Mutating a minibinder against a Thermoplasma acidophilum phosphatase

The target is the probable D-glycero-D-manno-heptose-1,7-bisphosphate 7-phosphatase of Thermoplasma acidophilum, or possibly one domain of it. The binder is a helical miniprotein of 70 residues.

Target sequence: METVRIIYVRDNQTLKTVFVDRDGTINRDCPYCHELDDLQIYDDTVGILKHYQGKGYRIIIVTNQSGIGRGYFSMEEFRRFNDGVVNRLLDLGVKVSATYFCPHRPDEGCSCRKPGIGLINEALSDFRVDIGGSLVIGDRDDVDGQLARNLGLPFRIVSH

Starting binder: MILEFLESKDAEKAQKIFKAFKAYLLKTKGLDYDSLEINDQQYYMSRFLKKFYPEQHQQQKQEGGFRRPQ

Here is the predicted structure of the unmutated complex.
């Protein structure tokens, strides 16, 4: 399997879903950050996610994590940091159902790295998604915006 | 690159930090900064700043423009 998933909350409802980028969108991006003392959550994104959650949307994180494939941090270090992000969001009132991530370097030719749609396909195999009512949120048009266009979905850009 | 790193508002300080970083990288890891690919340059810079210049480390994304790795 070229993609890896972490499921925090299972459900079998057909729901509209926010596919949200992690680094630079939910939390402050620093090059290949993987330690909890670097974790800083963006309040504006929390507000956006709470808005959609209040409208009944499921929240799913979709993230490229080439630091794993480059050897800068381990899968276990990634998991710990990601759990930290998800737990901090929960404390702030945002329930994340799952994280889907691509651990590969860009030059590996994998099928999961954004703007490719492989991570979304994994999410669709695990959750019942009303895809036509769904959207992508991220901070990079060339990656997250292009992912949205490849799926025929709206894109909401955030900047900090 | 130094200006992107520190927002160019304090170029003299940025140059001093960058010079210290290259010297540290060579001394501690035996690595020549100019020979590294861009992702290694960004990774080691971030680690150096976190260790020795935490204020600059915290400000990297708020005020300017490193290309984010994905």
């Amino acid at each position: 399997m070229e993609t890896v998933r972490i499921i925090y909350v299972r459900d079998n409802q057909t729901l509209k879903t926010v596919f949200v980028d992690r680094d630079g969108t939910i939390n402050r991006d620093c090059p290949y950050c993987h330690e909890l003392d670097d974790l800083q959550i963006y309040d504006d994104t929390v507000g956006i996610l709470k808005h959609y959650q209040g409208k009944g949307y499921r929240i799913i994180i979709v993230t490229n994590q080439s630091g794993i494939g480059r050897g800068y941090f381990s899968m276990e270090e990634f998991r710990r940091f990601n759990d930290g992000v998800v737990n901090r969001l929960l404390d702030l009132g945002v329930k994340v159902s799952a994280t889907y991530f691509c651990p590969h370097r860009p030059d590996e030719g994998c099928s999961c790295r954004k703007p490719g749609i492989g991570l979304i396909n994994e999410a669709l195999s695990d959750f019942r998604v009303d895809i036509g009512g769904s959207l992508v949120i991220g901070d990079r048009d060339d990656v997250d915006g292009q992912l949205a266009r490849n799926l025929g979905l709206p894109f909401r850009i955030v900047s900090h | 690159m130094i200006l992107e790193f520190l927002e160019s508002k304090d170029a003299e300080k940025a140059q001093k930090i960058f010079k210290a970083f290259k010297a540290y990288l060579l001394k501690t890891k035996g690595l020549d900064y100019d020979s590294l690919e861009i992702n290694d340059q960004q990774y080691y810079m971030s680690r150096f700043l976190k260790k020795f210049y935490p204020e600059q480390h915290q400000q990297q994304k708020q005020e300017g423009g490193f290309r984010r790795p994905q």

The site on the target is mostly loops. It includes a nonpolar and aromatic stretch at Cys30, Pro31 and Tyr32, another ring at Tyr72, acids such as Asp29, Glu35 and Asp38, and arginines such as Arg28, Arg70 and Arg140. Every structure and effect here comes from computational prediction, not measurement. Each mutant is compared with the baseline, the best design so far. At first this is the starting binder, which cannot be placed on the target with confidence.

1. Applied to the baseline, Lys50His is predicted to disfavor binding. A long, positive side chain in the binder's third helix becomes a shorter, mostly neutral ring. Neither version docks reliably, so contacts cannot explain the difference, and Lys50 stays.

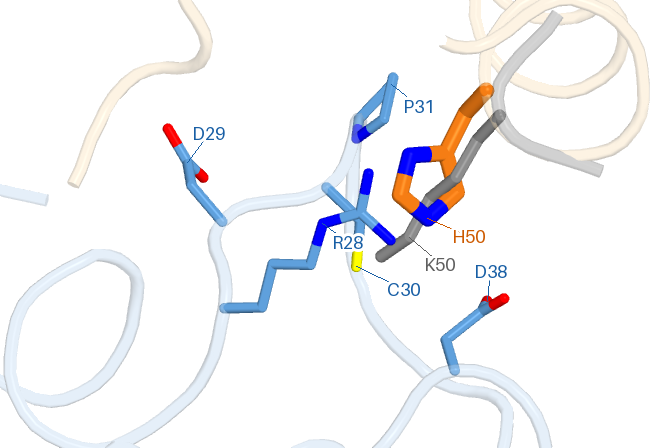
Lys50His near target Cys30, Pro31 and Asp38, with the old binder laid onto the new pose, the old side chain gray, the new one orange and target residues blue. Dashes in these pictures mark polar contacts in a single prediction; the text follows the consensus of the predictions, so the two can differ.

2. The Asn39Asp/His57Arg/Lys61Arg mutant is modelled to engage the target less strongly than the baseline does. It puts an acid in helix 3 and arginines in helix 4, but its placement remains uncertain and no single mutation can be blamed. The set is dropped.

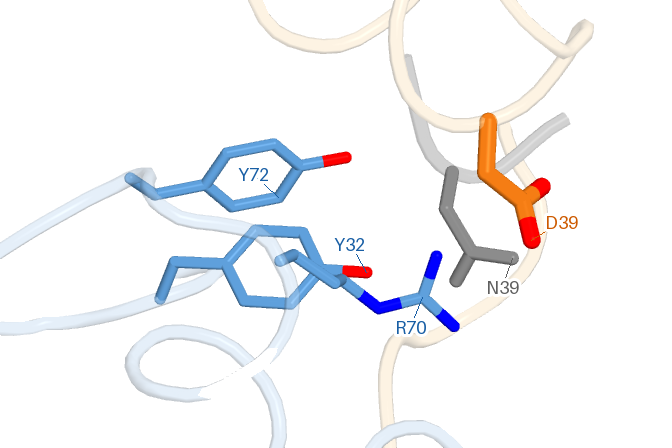
Asn39Asp with target Tyr32, Arg70 and Tyr72.

3. Next is Lys61Arg/Gln62Glu, which is predicted to bind more strongly than the baseline. A well-defined pose now appears. From helix 4, binder Arg61 hydrogen-bonds to the backbone of target Arg28 and Asp38 and lies against target Cys30 and Asp38, while binder Glu62 only grazes target Arg28. A guanidinium group can span backbone carbonyls in a way that lysine cannot easily match, which may matter here, although the mutations are not separated. Both are carried forward.

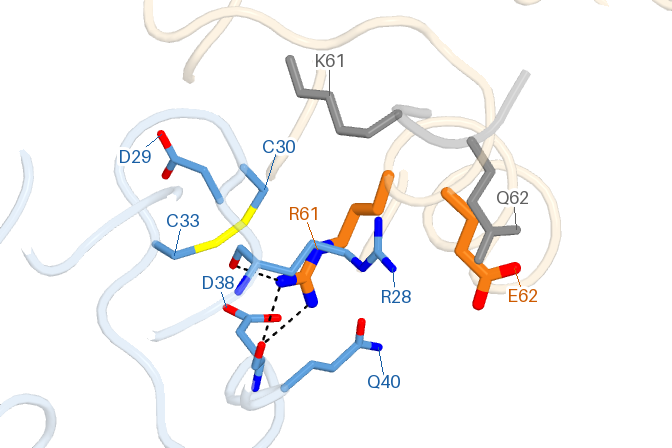
Lys61Arg/Gln62Glu near target Arg28, Cys30 and Asp38, with the old binder laid onto the new pose.

4. On this baseline, Arg47Gln is computed to disfavor binding slightly. Binder Arg47, in helix 3, forms a salt bridge with target Glu35. Neutral glutamine cannot replace that charge pair, a plausible reason for the small loss, and the pose becomes uncertain again. The mutant is set aside.

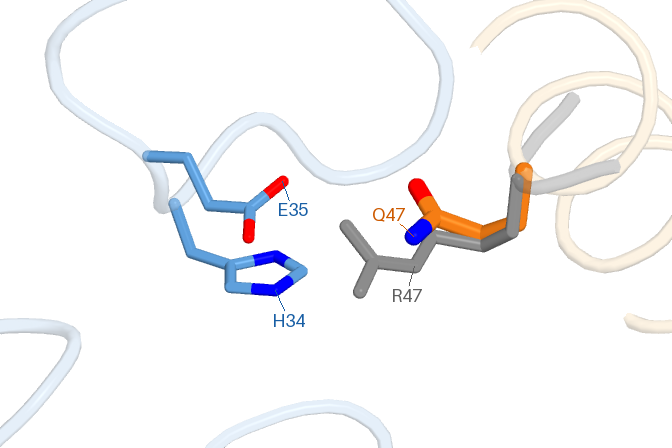
Arg47Gln with target His34 and Glu35.

5. The Lys13Leu/Arg47Gln/His57Arg mutant is expected to engage the target more strongly than the baseline does. In helix 4, binder His57 hardly reaches target Asp38, whereas the longer, charged Arg57 forms a salt bridge with it. Binder Gln47 gives up the bridge to target Glu35, and position 13, in helix 2, makes no steady contact before or after. Elsewhere, binder Arg68 switches from target Asp21 to Asp23. The new pairing at 57 is the likeliest benefit, though that is an inference, and all three mutations are kept.

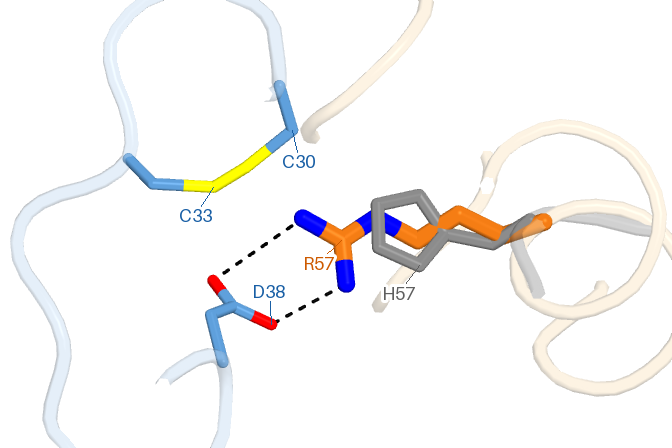
His57Arg with target Cys30, Cys33 and Asp38.

6. Introducing Asp40Ile/Pro69Ile is predicted to disfavor binding heavily. Binder Asp40, in helix 3, rests against target Tyr72 and hydrogen-bonds to it through both side chain and backbone, while Pro69, in the binder's tail, only brushes target Tyr32. An isoleucine side chain cannot make hydrogen bonds, and the mutant has no dependable placement. It is discarded.

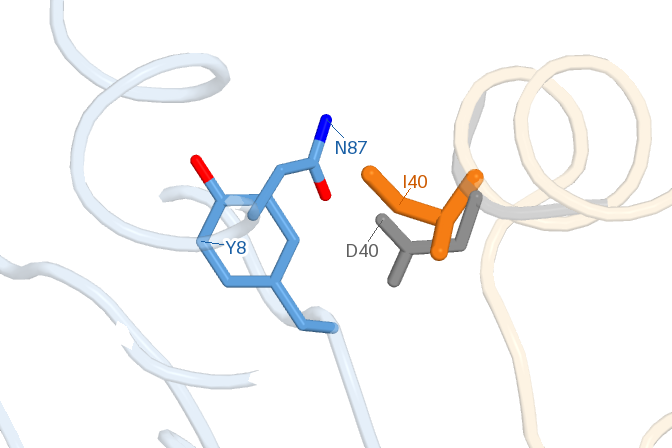
Asp40Ile with target Tyr8 and Asn87, the old binder laid onto the new pose.

7. With Pro69Ile alone, the binder is modelled to bind about as strongly as the baseline. Ile69 makes only glancing contact with target Tyr32 and Arg70. Nearby, binder Phe66 gains packing against target Tyr32, while binder Arg68 loses a salt bridge to target Asp29. This tolerance points to Asp40Ile as the main liability in the previous mutant. Pro69 stays.

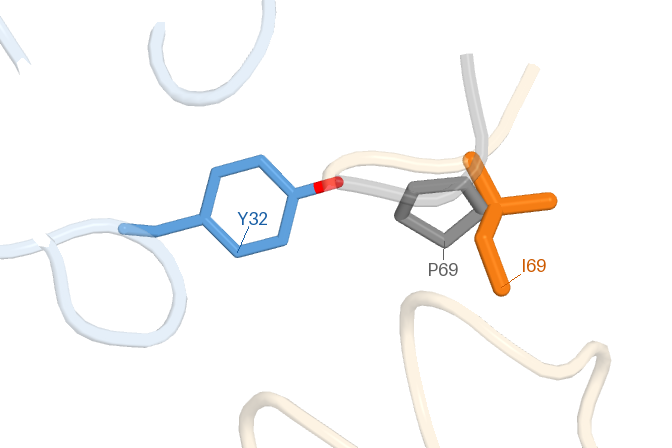
Pro69Ile with target Tyr32.

8. Applied to the baseline, Ile2Leu is roughly neutral for predicted binding. Binder Ile2, in helix 1, just reaches target Pro31, and its isomer leucine makes no lasting contact, so there seems to be little at stake here. The baseline is unchanged.

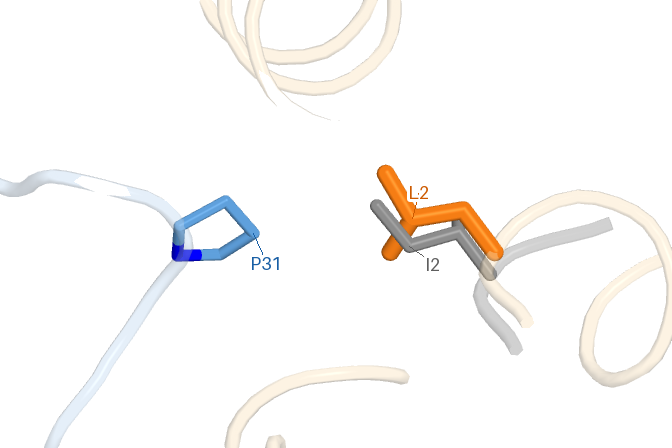
Ile2Leu with target Pro31.

9. The Asn39Asp/Tyr43Phe mutant is computed to engage the target about as strongly as the baseline does. Binder Asp39 keeps the asparagine's hydrogen bond to target Tyr32, and adds a salt bridge to target Arg70 and a backbone hydrogen bond to target Tyr72. A turn along helix 3, Phe43 still sits against target Tyr32, His34 and Tyr72, but lacks the hydroxyl that bonded to the Tyr72 backbone. Binder Glu37 also moves from target Arg70 to Arg105. Gains and losses may cancel, and the pair is not adopted.

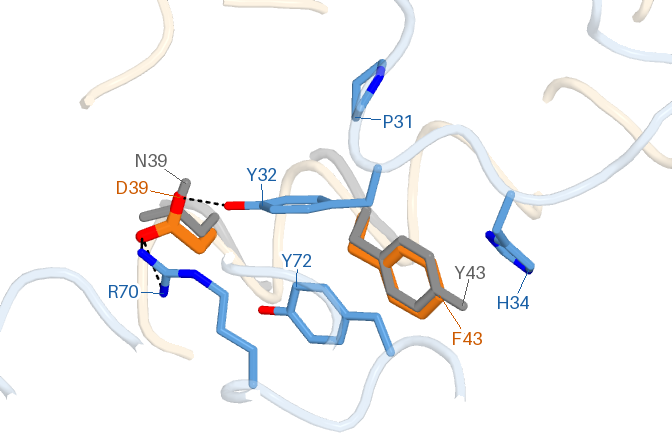
Asn39Asp/Tyr43Phe with target Tyr32, His34, Arg70 and Tyr72.

10. Next comes Asn39Asp/Arg57Tyr/Arg61Leu, predicted to bind more strongly than the baseline. Binder Asp39 again pairs with target Arg70, and binder Glu37 with target Arg105. Binder Tyr57 replaces the salt bridge to target Asp38 with a hydrogen bond and packing. Binder Leu61 loses the arginine's polar contacts but lies against target Arg28 and Cys30. The added charge pairs may outweigh those given up in helix 4, though no mutation can be credited alone. All three enter the baseline.

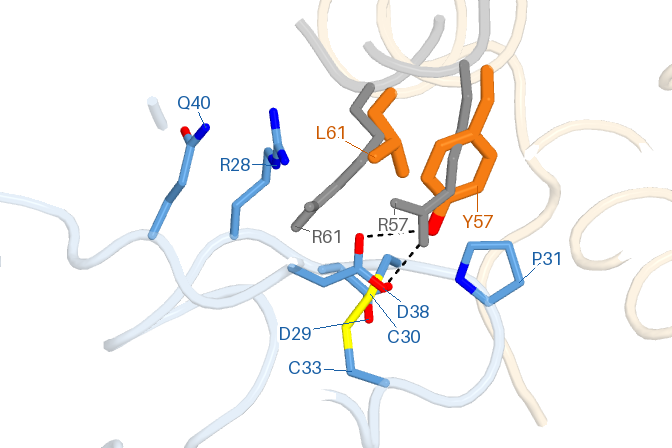
Arg57Tyr/Arg61Leu with target Arg28, Cys30, Asp38 and their neighbors.

11. Applied to that design, Tyr57Phe/Leu61Lys/Pro69Tyr is expected to disfavor binding severely. It removes the binder hydroxyl that bonds to target Asp38 and puts a charge where leucine met target Arg28 and Cys30. It also places a bulky ring where the tail proline now nestles against target Asp29, Pro31 and Tyr32. Any of these could hurt, and the resulting pose is too uncertain to say which. None is kept.

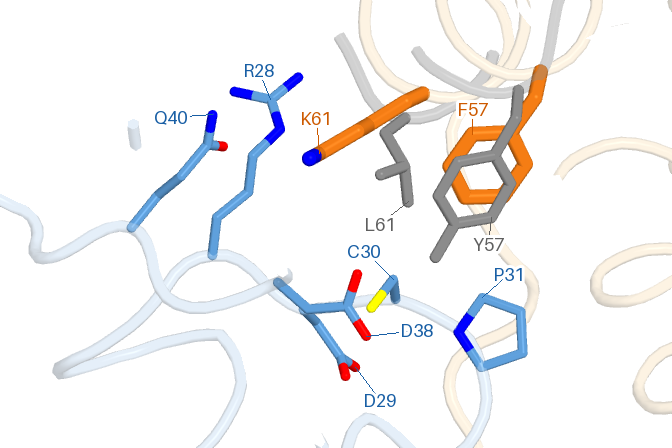
Tyr57Phe/Leu61Lys with target Arg28, Cys30, Asp38 and their neighbors.

12. The Tyr57Arg mutant is modelled to engage the target more strongly than the baseline does. The tyrosine's hydrogen bond and packing with target Asp38 give way to a salt bridge. Because this is a single mutation, the gain belongs to position 57, and it suggests that the carboxylate is better matched by a positive partner than by a neutral donor. Arg57 is carried forward.

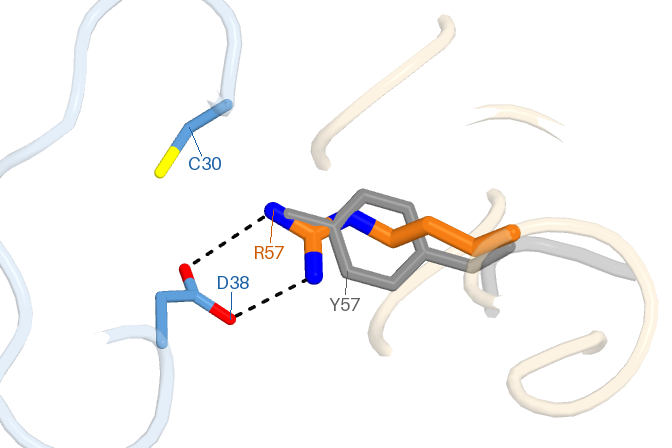
Tyr57Arg with target Cys30 and Asp38.

13. With Asp40Trp/Arg57Tyr/Arg68Glu, the binder is predicted to bind far more weakly than the baseline. Tryptophan replaces the small acid fitted against target Tyr72, and the salt bridge to target Asp38 is removed. In the binder's tail, an acid replaces the arginine that paired with target Asp29 and Asp139. No reliable pose remains. The result fits a need for binder Asp40, but all three mutations are suspect, and all are dropped.

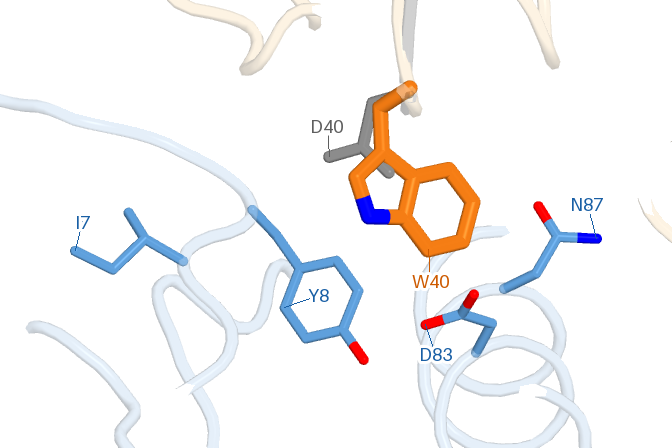
Asp40Trp with target Ile7, Tyr8, Asp83 and Asn87, the old binder laid onto the new pose.

14. Introducing Tyr24Asp/Phe52Tyr/Gln60Ala is computed to favor binding slightly. Binder positions 24, in helix 2, and 52, in helix 3, have no steady target contact in either form, and Ala60, in helix 4, loses a faint touch on target Pro31. These contacts do not explain the small gain. The set is kept.

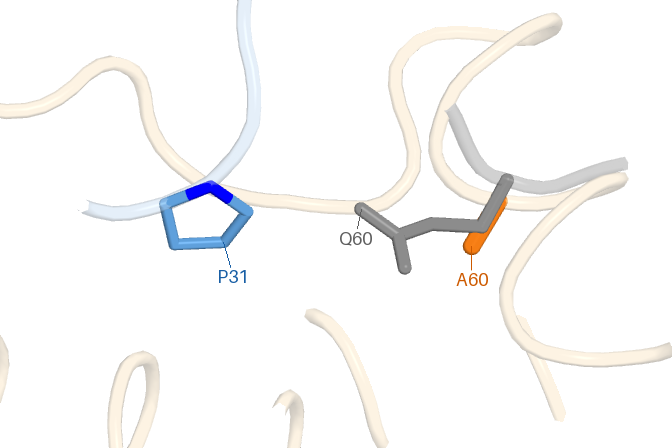
Gln60Ala with target Pro31.

15. The Tyr43Phe mutant is expected to engage the target about as strongly as the baseline does. The binder's ring remains against target Tyr32, His34 and Tyr72, while the hydrogen bond to the Tyr72 backbone disappears. Aromatic packing therefore seems to suffice here, with the hydroxyl adding little. Tyr43 stays.

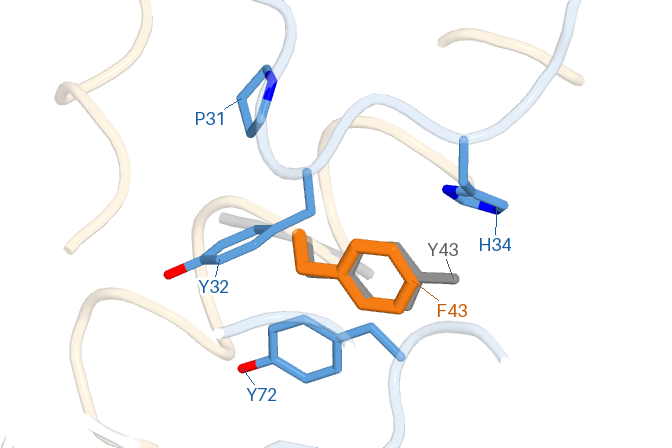
Tyr43Phe with target Pro31, Tyr32, His34 and Tyr72.

16. Next is Arg57Phe/Glu62Asp/Arg68Lys, predicted to bind much more weakly than the baseline. Binder Phe57 loses the salt bridge to target Asp38 and scarcely reaches target Cys30. Binder Lys68 still pairs with target Asp139 but no longer with Asp29, while binder Asp62 gains a bridge to target Arg28. Farther off, binder Asp39 and Asp40 lose hydrogen bonds to the target's tyrosines. Losing the charge at 57 probably contributes, though it is not isolated here. The mutant is discarded.

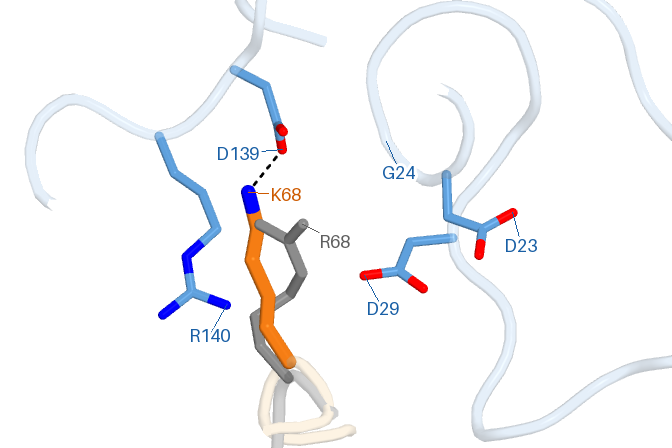
Arg68Lys with target Asp23, Asp29, Asp139 and Arg140.

17. Applied to the baseline, Gln42Val/Arg68Gln is about neutral for modelled binding. In helix 3, binder Val42 settles against target Pro31, which the glutamine only skimmed. Binder Gln68 gives up the salt bridges to target Asp29 and Asp139, but also removes a positive charge from beside target Arg140. Either that repulsion offsets much of what Arg68 offers, or the valine makes up for the loss. Neither mutation is adopted.

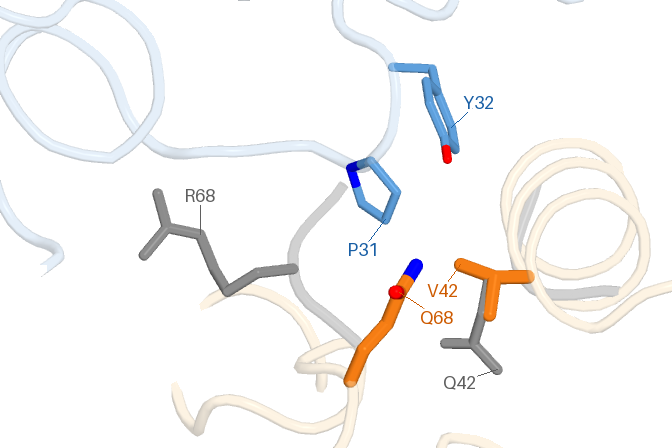
Gln42Val/Arg68Gln with target Pro31 and Tyr32, the old binder laid onto the new pose.

18. The Leu61Arg mutant is predicted to engage the target more strongly than the baseline does. Binder Leu61 offers only packing against target Cys30. Arginine preserves that, hydrogen-bonds to the backbone of target Asp29 and Asp38, and adds packing and a salt bridge with Asp38. Its long side chain appears to do the leucine's job while also satisfying the polar groups around it. The mutation is kept.

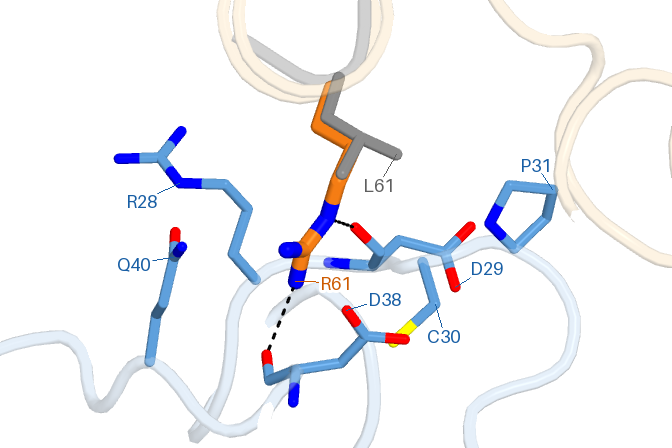
Leu61Arg with target Asp29, Cys30, Asp38 and their neighbors.

This last mutant is the best design overall, with a confidently modelled interface and far better predicted binding than the start. It carries Lys13Leu/Tyr24Asp/Asn39Asp/Arg47Gln/Phe52Tyr/His57Arg/Gln60Ala/Lys61Arg/Gln62Glu.

Final binder: MILEFLESKDAELAQKIFKAFKADLLKTKGLDYDSLEIDDQQYYMSQFLKKYYPEQRQQAREEGGFRRPQ

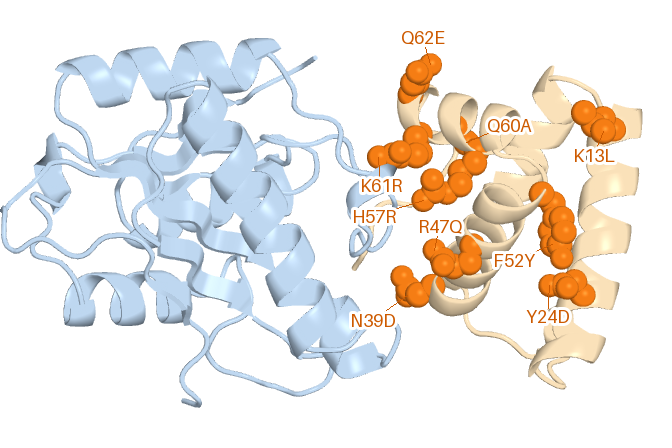
The whole final complex, with the target pale blue, the binder pale orange and side chains that differ from the start as orange spheres.

The predictions favor a binder that surrounds target Asp38 with long, positive side chains. The clearest evidence is at binder positions 57 and 61, where single mutations put arginine ahead of tyrosine and leucine, respectively. Both displaced residues had arrived in an improved mutant, so a gain for a group does not vouch for each member. Binder Lys50 completes this patch by pairing with target Glu35, Asp37 and Asp38.

Against target Tyr32, Arg70 and Tyr72, the predictions favor small acids at binder positions 39 and 40, though neither position is tested alone, and accept either tyrosine or phenylalanine at 43. Binder Glu37 adds a salt bridge to target Arg105, and binder Ser46, Phe66 and Pro69 cover target Pro31. The binder's tail appears more negotiable, since glutamine at 68 and isoleucine at 69 each occur in a mutant with little predicted change.

The changes to avoid are bulky hydrophobic residues at binder position 40 and phenylalanine at 57. Every mutant carrying one shows a large predicted loss, although always in company with other mutations.